Engineer: The target is the sulfurtransferase complex subunit TusB from Gammaproteobacteria: MTGRVHVLSKAPDHPRHQRCLTMLGPGDTLVLTATALKRLAHREPLDGVQAGRILALTEAPENLTLPPGCTAITHAAFVEQVLTAHQPVFW

The starting nanobody, numbered sequentially along its chain, is: QVQLQESGGGLVQAGGSLRLSCAASRSISGFSKMNWYRQPPGMQRELVATITRSGSIDYADSVKGRFTISRDRARNTVYLQMNSLKPEDTGVYYCNALRSEEDLGLVDSYWGQGTQVTVSS

The two are predicted to dock like this:
Amino acid sequence: MTGRVHVLSKAPDHPRHQRCLTMLGPGDTLVLTATALKRLAHREPLDGVQAGRILALTEAPENLTLPPGCTAITHAAFVEQVLTAHQPVFW
Amino acid sequence: QVQLQESGGGLVQAGGSLRLSCAASRSISGFSKMNWYRQPPGMQRELVATITRSGSIDYADSVKGRFTISRDRARNTVYLQMNSLKPEDTGVYYCNALRSEEDLGLVDSYWGQGTQVTVSS
Repeated sequence: MTGRVHVLSKAPDHPRHQRCLTMLGPGDTLVLTATALKRLAHREPLDGVQAGRILALTEAPENLTLPPGCTAITHAAFVEQVLTAHQPVFW
Repeated sequence: QVQLQESGGGLVQAGGSLRLSCAASRSISGFSKMNWYRQPPGMQRELVATITRSGSIDYADSVKGRFTISRDRARNTVYLQMNSLKPEDTGVYYCNALRSEEDLGLVDSYWGQGTQVTVSS
């Protein structure tokens, strides 16, 4: 895996939220967690997001509207499958 | 890959009925949940009805008693029977399926293209 994993916890109105999105490329994985998940309630939540994989970190995927191109992942799976790869960038 | 195709939308007078169908390209027995959403003009998509693998069913308050979700596993199809339609029910209706990979801790989401429902007063 040559891309980076970006873990974004800041809400959509936080400056680091948009800054994170500007750093993404097609080989990267974006992980939305905590208040960043509020982005999924937007009309076009993945517009302008250039990551090759987009994950929503949640134990309750039924409480989210998962748009095309977004996969929900549990915390356990996130630890085992994502954090065992390259060291992620936290935002 | 899973493909979902909605059909059955159209123009109907208030008080009328429509039946929406969602045909899946693969067995629907593999989905943990199937949903109907709708998107009214200029608004966000909203959940309308849910049916789980086990057969549990839930509805948005605005459609309870008027809409019925059902499925036909042999035809890989989920239905939404919409009765007593109101102008407020106007929108694009989307079929959505969740596939849970329990041993991998992943949930994938699949969407159809949508079918237009227009309810005239």

Analyst: Every structure and binding outcome here comes from prediction, not measurement.

Engineer: What does V107T, in the binder's CDR3, do?

Analyst: Computed binding goes up sharply, and this mutant becomes the baseline. Like valine, threonine rests against target P61 and shares a backbone hydrogen bond with target A72. It keeps the branched shape while swapping a methyl for a hydroxyl. Binder Q44 loses its hydrogen bond to the backbone of target A41, so the contacts don't explain the gain.

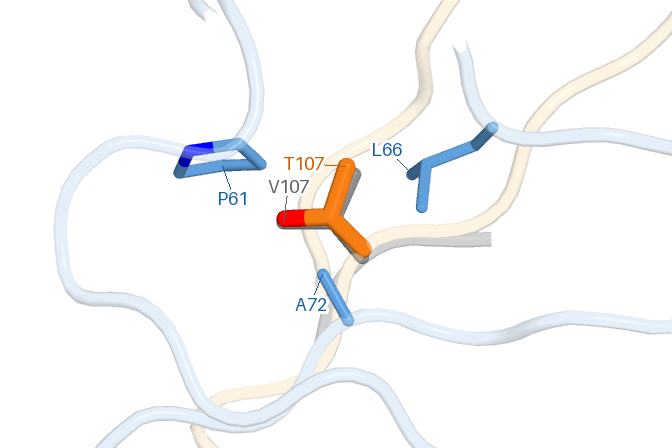
V107T, with the old side chain in gray, the new one in orange, and target P61, L66 and A72 in blue. Here and below, any dashes link polar atoms that lie close in one sampled model; the text goes by what most predictions agree on, which may be fewer bonds.

Engineer: What about L106Q with T107D?

Analyst: Computed binding drops steeply, and the binder cannot be placed reliably. L106 lay against target T71 and I73, and T107 against target P61. Polar glutamine and charged aspartate probably suit those carbon-rich surfaces poorly, though their effects can't be separated.

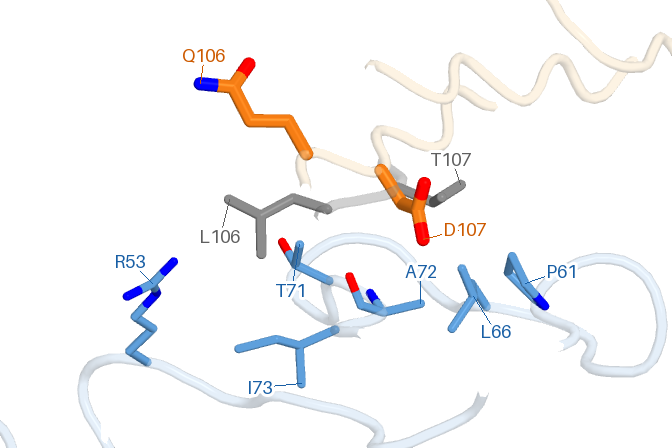
L106Q and T107D overlaid on the baseline pose, near target P61, T71 and I73.

Engineer: And L106Y, T107V and S109L together?

Analyst: They send computed binding far down, leaving no dependable model of the complex. The mutant undoes the helpful threonine and enlarges the side chain beside target T71 and I73. It also replaces S109, which touched target L66 and hydrogen-bonded to its backbone, something a leucine side chain cannot do. Any of these could contribute.

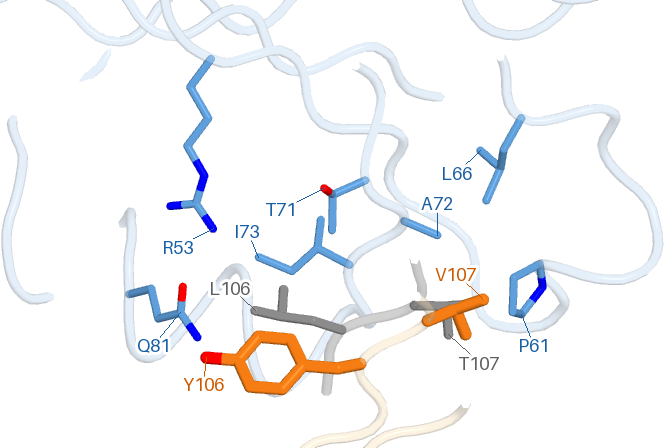
T107V and L106Y overlaid on the baseline pose, near target P61, T71 and I73.

Engineer: How does D108F fare?

Analyst: Computed binding falls a long way. The aspartate hydrogen-bonded to target T71, and a phenyl ring has no polar group to take over. That may matter, but the mutant's position is too uncertain to tell.

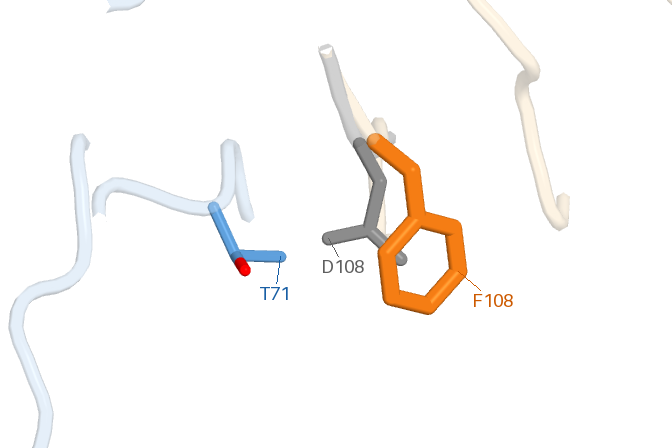
D108F overlaid on the baseline pose, beside target T71.

Engineer: What if L104K accompanies D108F?

Analyst: Computed binding goes up, and both changes join the baseline. F108 lies against target T71, replacing the hydrogen bond with packing, and binder Q44 gains contact with target R43. K104 keeps the hydrogen bond that leucine's backbone made to target Q81. Since D108F alone does badly, lysine makes the difference in this pairing, although its unchanged contact doesn't show why.

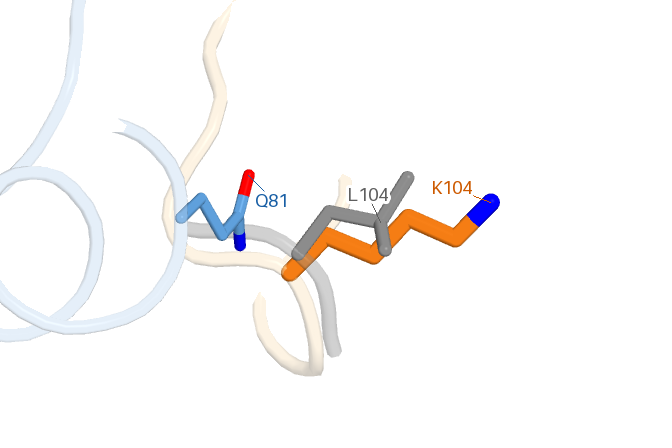
L104K beside target Q81.

Engineer: What happens with G105T, next along CDR3?

Analyst: There is a large fall in computed binding. Threonine keeps glycine's backbone hydrogen bond with target T74 and adds contact with target A77, but binder K104 loses its bond to target Q81. A side chain here may push the neighboring backbone out of position.

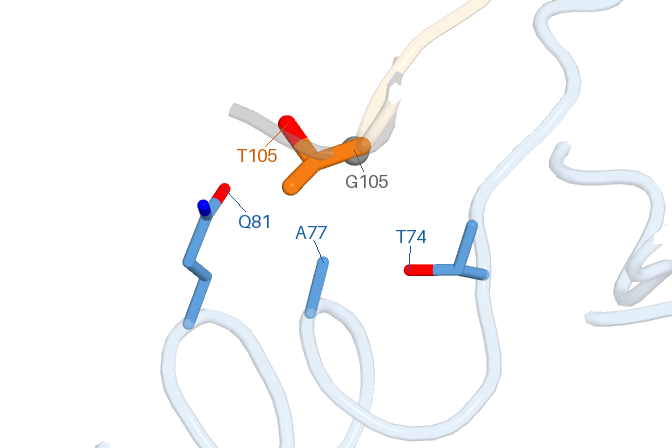
G105T with target T74, A77 and Q81.

Engineer: And G105H with L106E?

Analyst: Computed binding again goes far down. Histidine retains the backbone bond and leans on target T74 and A76. Glutamate forms a salt bridge with target R53 but gives up leucine's contact with target T71 and I73. The new interactions apparently cannot make up for losing glycine, the nonpolar packing, or both.

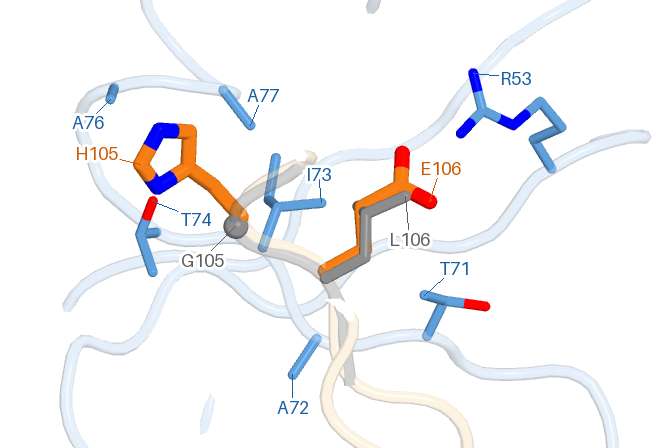
G105H and L106E with target R53, T71, I73, T74 and A76.

Engineer: What do K33Y, G105S and S109G do?

Analyst: They lower computed binding greatly, and no trustworthy placement emerges. K33, in CDR1, only grazed target E62, whereas G105 and S109 hydrogen-bonded to the target backbone at T74 and L66. I suspect the CDR3 changes, but this mutant doesn't isolate them.

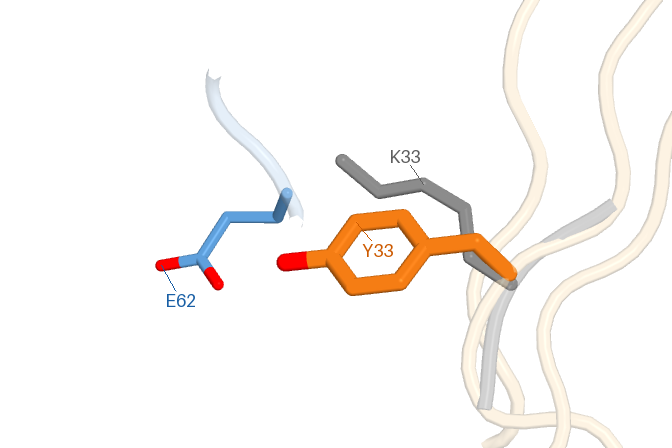
K33Y overlaid on the baseline pose, beside target E62.

Engineer: How about F31L, also in CDR1?

Analyst: Computed binding holds about level, so the baseline keeps F31. Neither residue makes lasting contact with the target, which probably explains why a smaller hydrophobic side chain matters little.

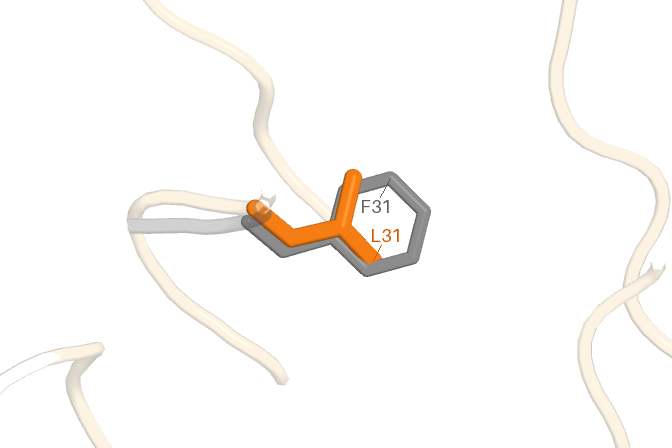
F31L, with no target residue close enough to draw.

Engineer: What comes of D103P with S109E in CDR3?

Analyst: Computed binding plunges, and the arrangement of the complex becomes uncertain. D103 had no persistent target contact, but proline could restrict the loop's shape. Glutamate is longer than serine, is charged, and lacks its hydroxyl for bonding to the backbone of target L66. Either change could be responsible.

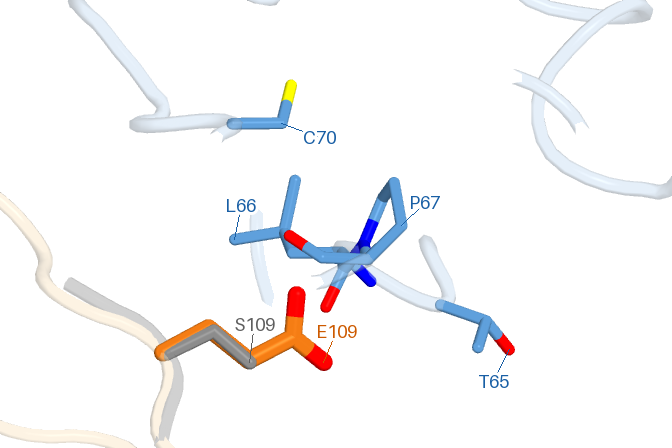
S109E overlaid on the baseline pose, near target T65, L66, P67 and C70.

Engineer: What about G105A alone?

Analyst: Computed binding goes down heavily. Glycine paired with the backbone of target T74, and with just a methyl added, the binder has no reliable placement. Together with the threonine result, this suggests that the site needs glycine's small size or its freedom in backbone angles.

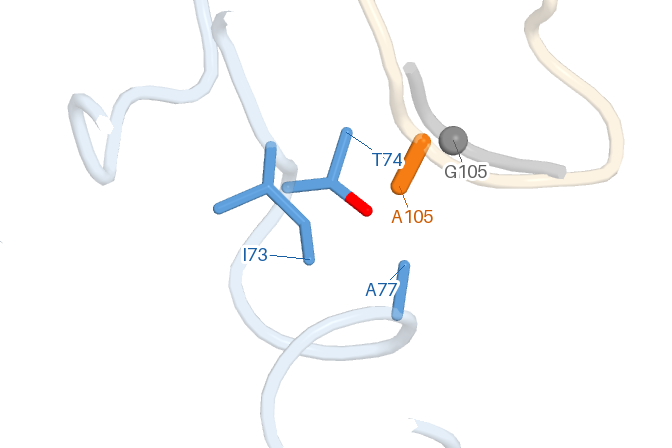
G105A overlaid on the baseline pose, near target I73, T74 and A77.

Engineer: And L98Y, near the start of CDR3?

Analyst: Computed binding is essentially unchanged, and L98 stays. Leucine only brushes target E62 and L66. Tyrosine settles against L66 and hydrogen-bonds to the target backbone at L64 and L66. Those bonds may merely repay the cost of taking polar groups out of water.

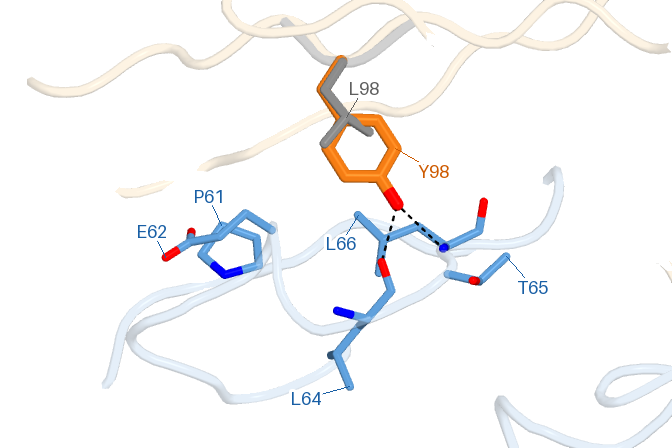
L98Y with target E62, L64 and L66.

Engineer: How do T107A and F108H do together?

Analyst: Computed binding goes down. Alanine preserves the contact with target P61 and the backbone bond with target A72, and binder L98 now reaches P61 too. Histidine, however, only skims target T71, where phenylalanine sat closely. The smaller, more polar ring may cover that surface less well, though losing threonine could also count.

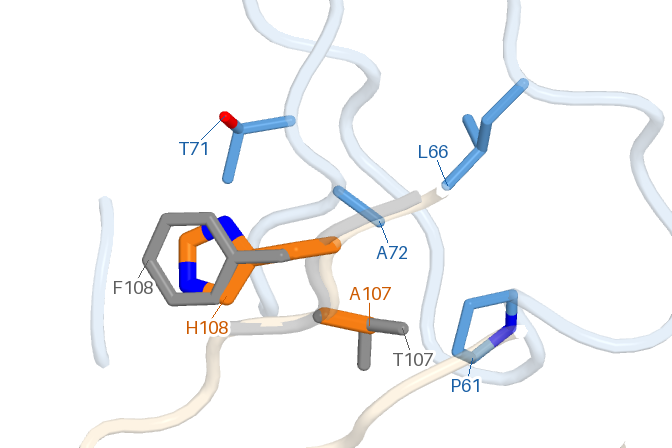
T107A and F108H with target P61, T71 and A72.

Engineer: What about L106N, F108L and S109D?

Analyst: The drop in computed binding is large, with no credible bound arrangement. Asparagine puts a short polar group where leucine met target T71 and I73, position 108 loses its ring beside T71, and aspartate brings a charge toward the backbone of target L66. Each is a plausible cost.

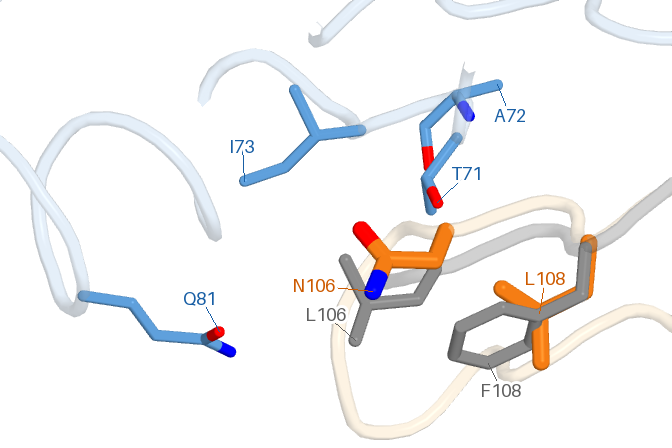
L106N and F108L overlaid on the baseline pose, near target T71, A72 and I73.

Engineer: What does L98W do?

Analyst: It takes computed binding down sharply. Tryptophan presses against target P61, E62 and L66, well beyond leucine's light touch. Meanwhile, binder T107 loses contact with P61, and binder Y37 loses a hydrogen bond to target T65. The bulky double ring seems to displace its neighbors, at a site that tolerates tyrosine.

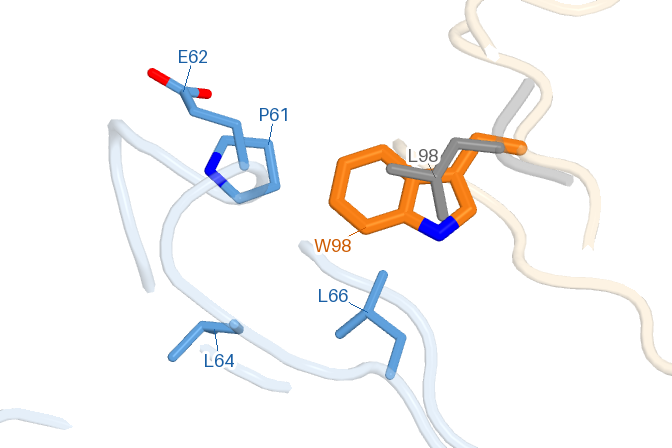
L98W with target P61, E62 and L66.

Engineer: And L106Y by itself?

Analyst: Computed binding declines. Tyrosine still covers target T71 and I73, reaches target A77, and hydrogen-bonds to target R53 and Q81. But binder K104 loses its backbone bond to Q81, so the larger side chain may gain its contacts at the expense of the loop's fit.

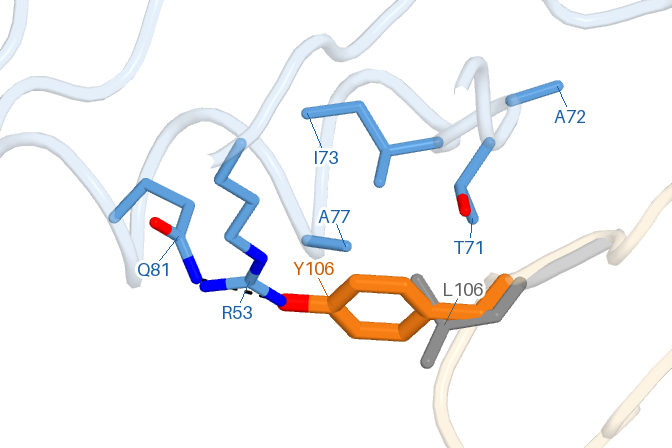
L106Y with target R53, T71, I73, A77 and Q81.

Engineer: How does L98Q fare?

Analyst: Computed binding goes far down, and the binder's position is unresolved. Leucine's faint contacts with target E62 and L66 hardly explain that. Since tyrosine is tolerated and tryptophan is not, the position may need a largely hydrophobic side chain of limited bulk to support CDR3.

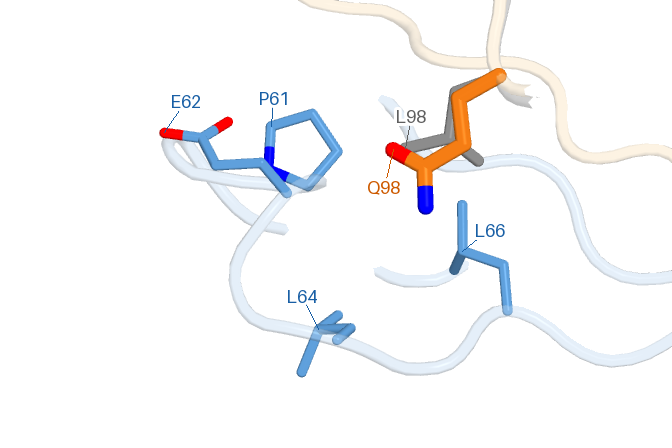
L98Q overlaid on the baseline pose, near target P61, E62 and L66.

Engineer: What about K33R, S54G and S100T?

Analyst: Computed binding rises, making this mutant the baseline. Arginine lies against target E62, which lysine only grazed, and its broad, positively charged end plausibly suits that acidic residue. Binder positions 54 in CDR2 and 100 in CDR3 have no stable target contact before or after. They could still affect loop shape, so the credit belongs to the combination.

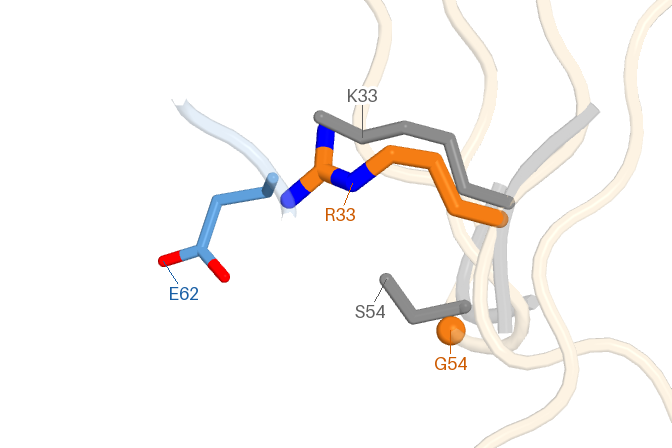
K33R and S54G, with target E62.

Engineer: Which design comes out best overall?

Analyst: The one carrying K33R, S54G, S100T, L104K, V107T and D108F. Its computed binding is far above the start's, and its interface is predicted with confidence: QVQLQESGGGLVQAGGSLRLSCAASRSISGFSRMNWYRQPPGMQRELVATITRGGSIDYADSVKGRFTISRDRARNTVYLQMNSLKPEDTGVYYCNALRTEEDKGLTFSYWGQGTQVTVSS

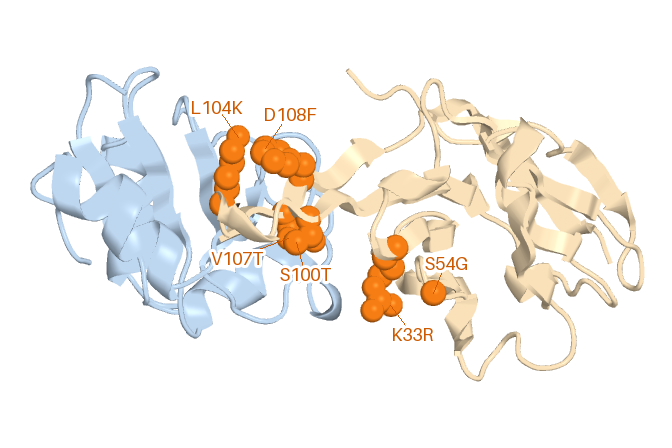
The whole final complex, with the target in pale blue, the binder in pale orange, and side chains that differ from the start as orange spheres.

Engineer: So what does this target want from a binder?

Analyst: The predictions favor a CDR3 held by its backbone, with binder positions 104, 105 and 107 hydrogen-bonding to target Q81, T74 and A72, respectively. They prefer glycine at 105, leucine at 106 against target T71 and I73, and threonine at 107 against target P61. Phenylalanine at 108 suits target T71 when paired with lysine at 104. Small, polar S109 bonds to the backbone of target L66 and seems worth keeping, though it is only ever replaced alongside other changes.

In the binder's framework, Y37 meets target T65, Q44 bonds to the backbone of target A41, and W111 covers target T65, L66 and P68, with alternatives to these untested. Arginine at binder position 33, beside target E62, is part of a favored combination.

The predictions argue against any side chain at 105, polar or larger replacements at 106, and tryptophan or glutamine at 98. Extra contacts alone are a poor guide, since several mutants gain them while disturbing existing ones, and their computed binding goes down.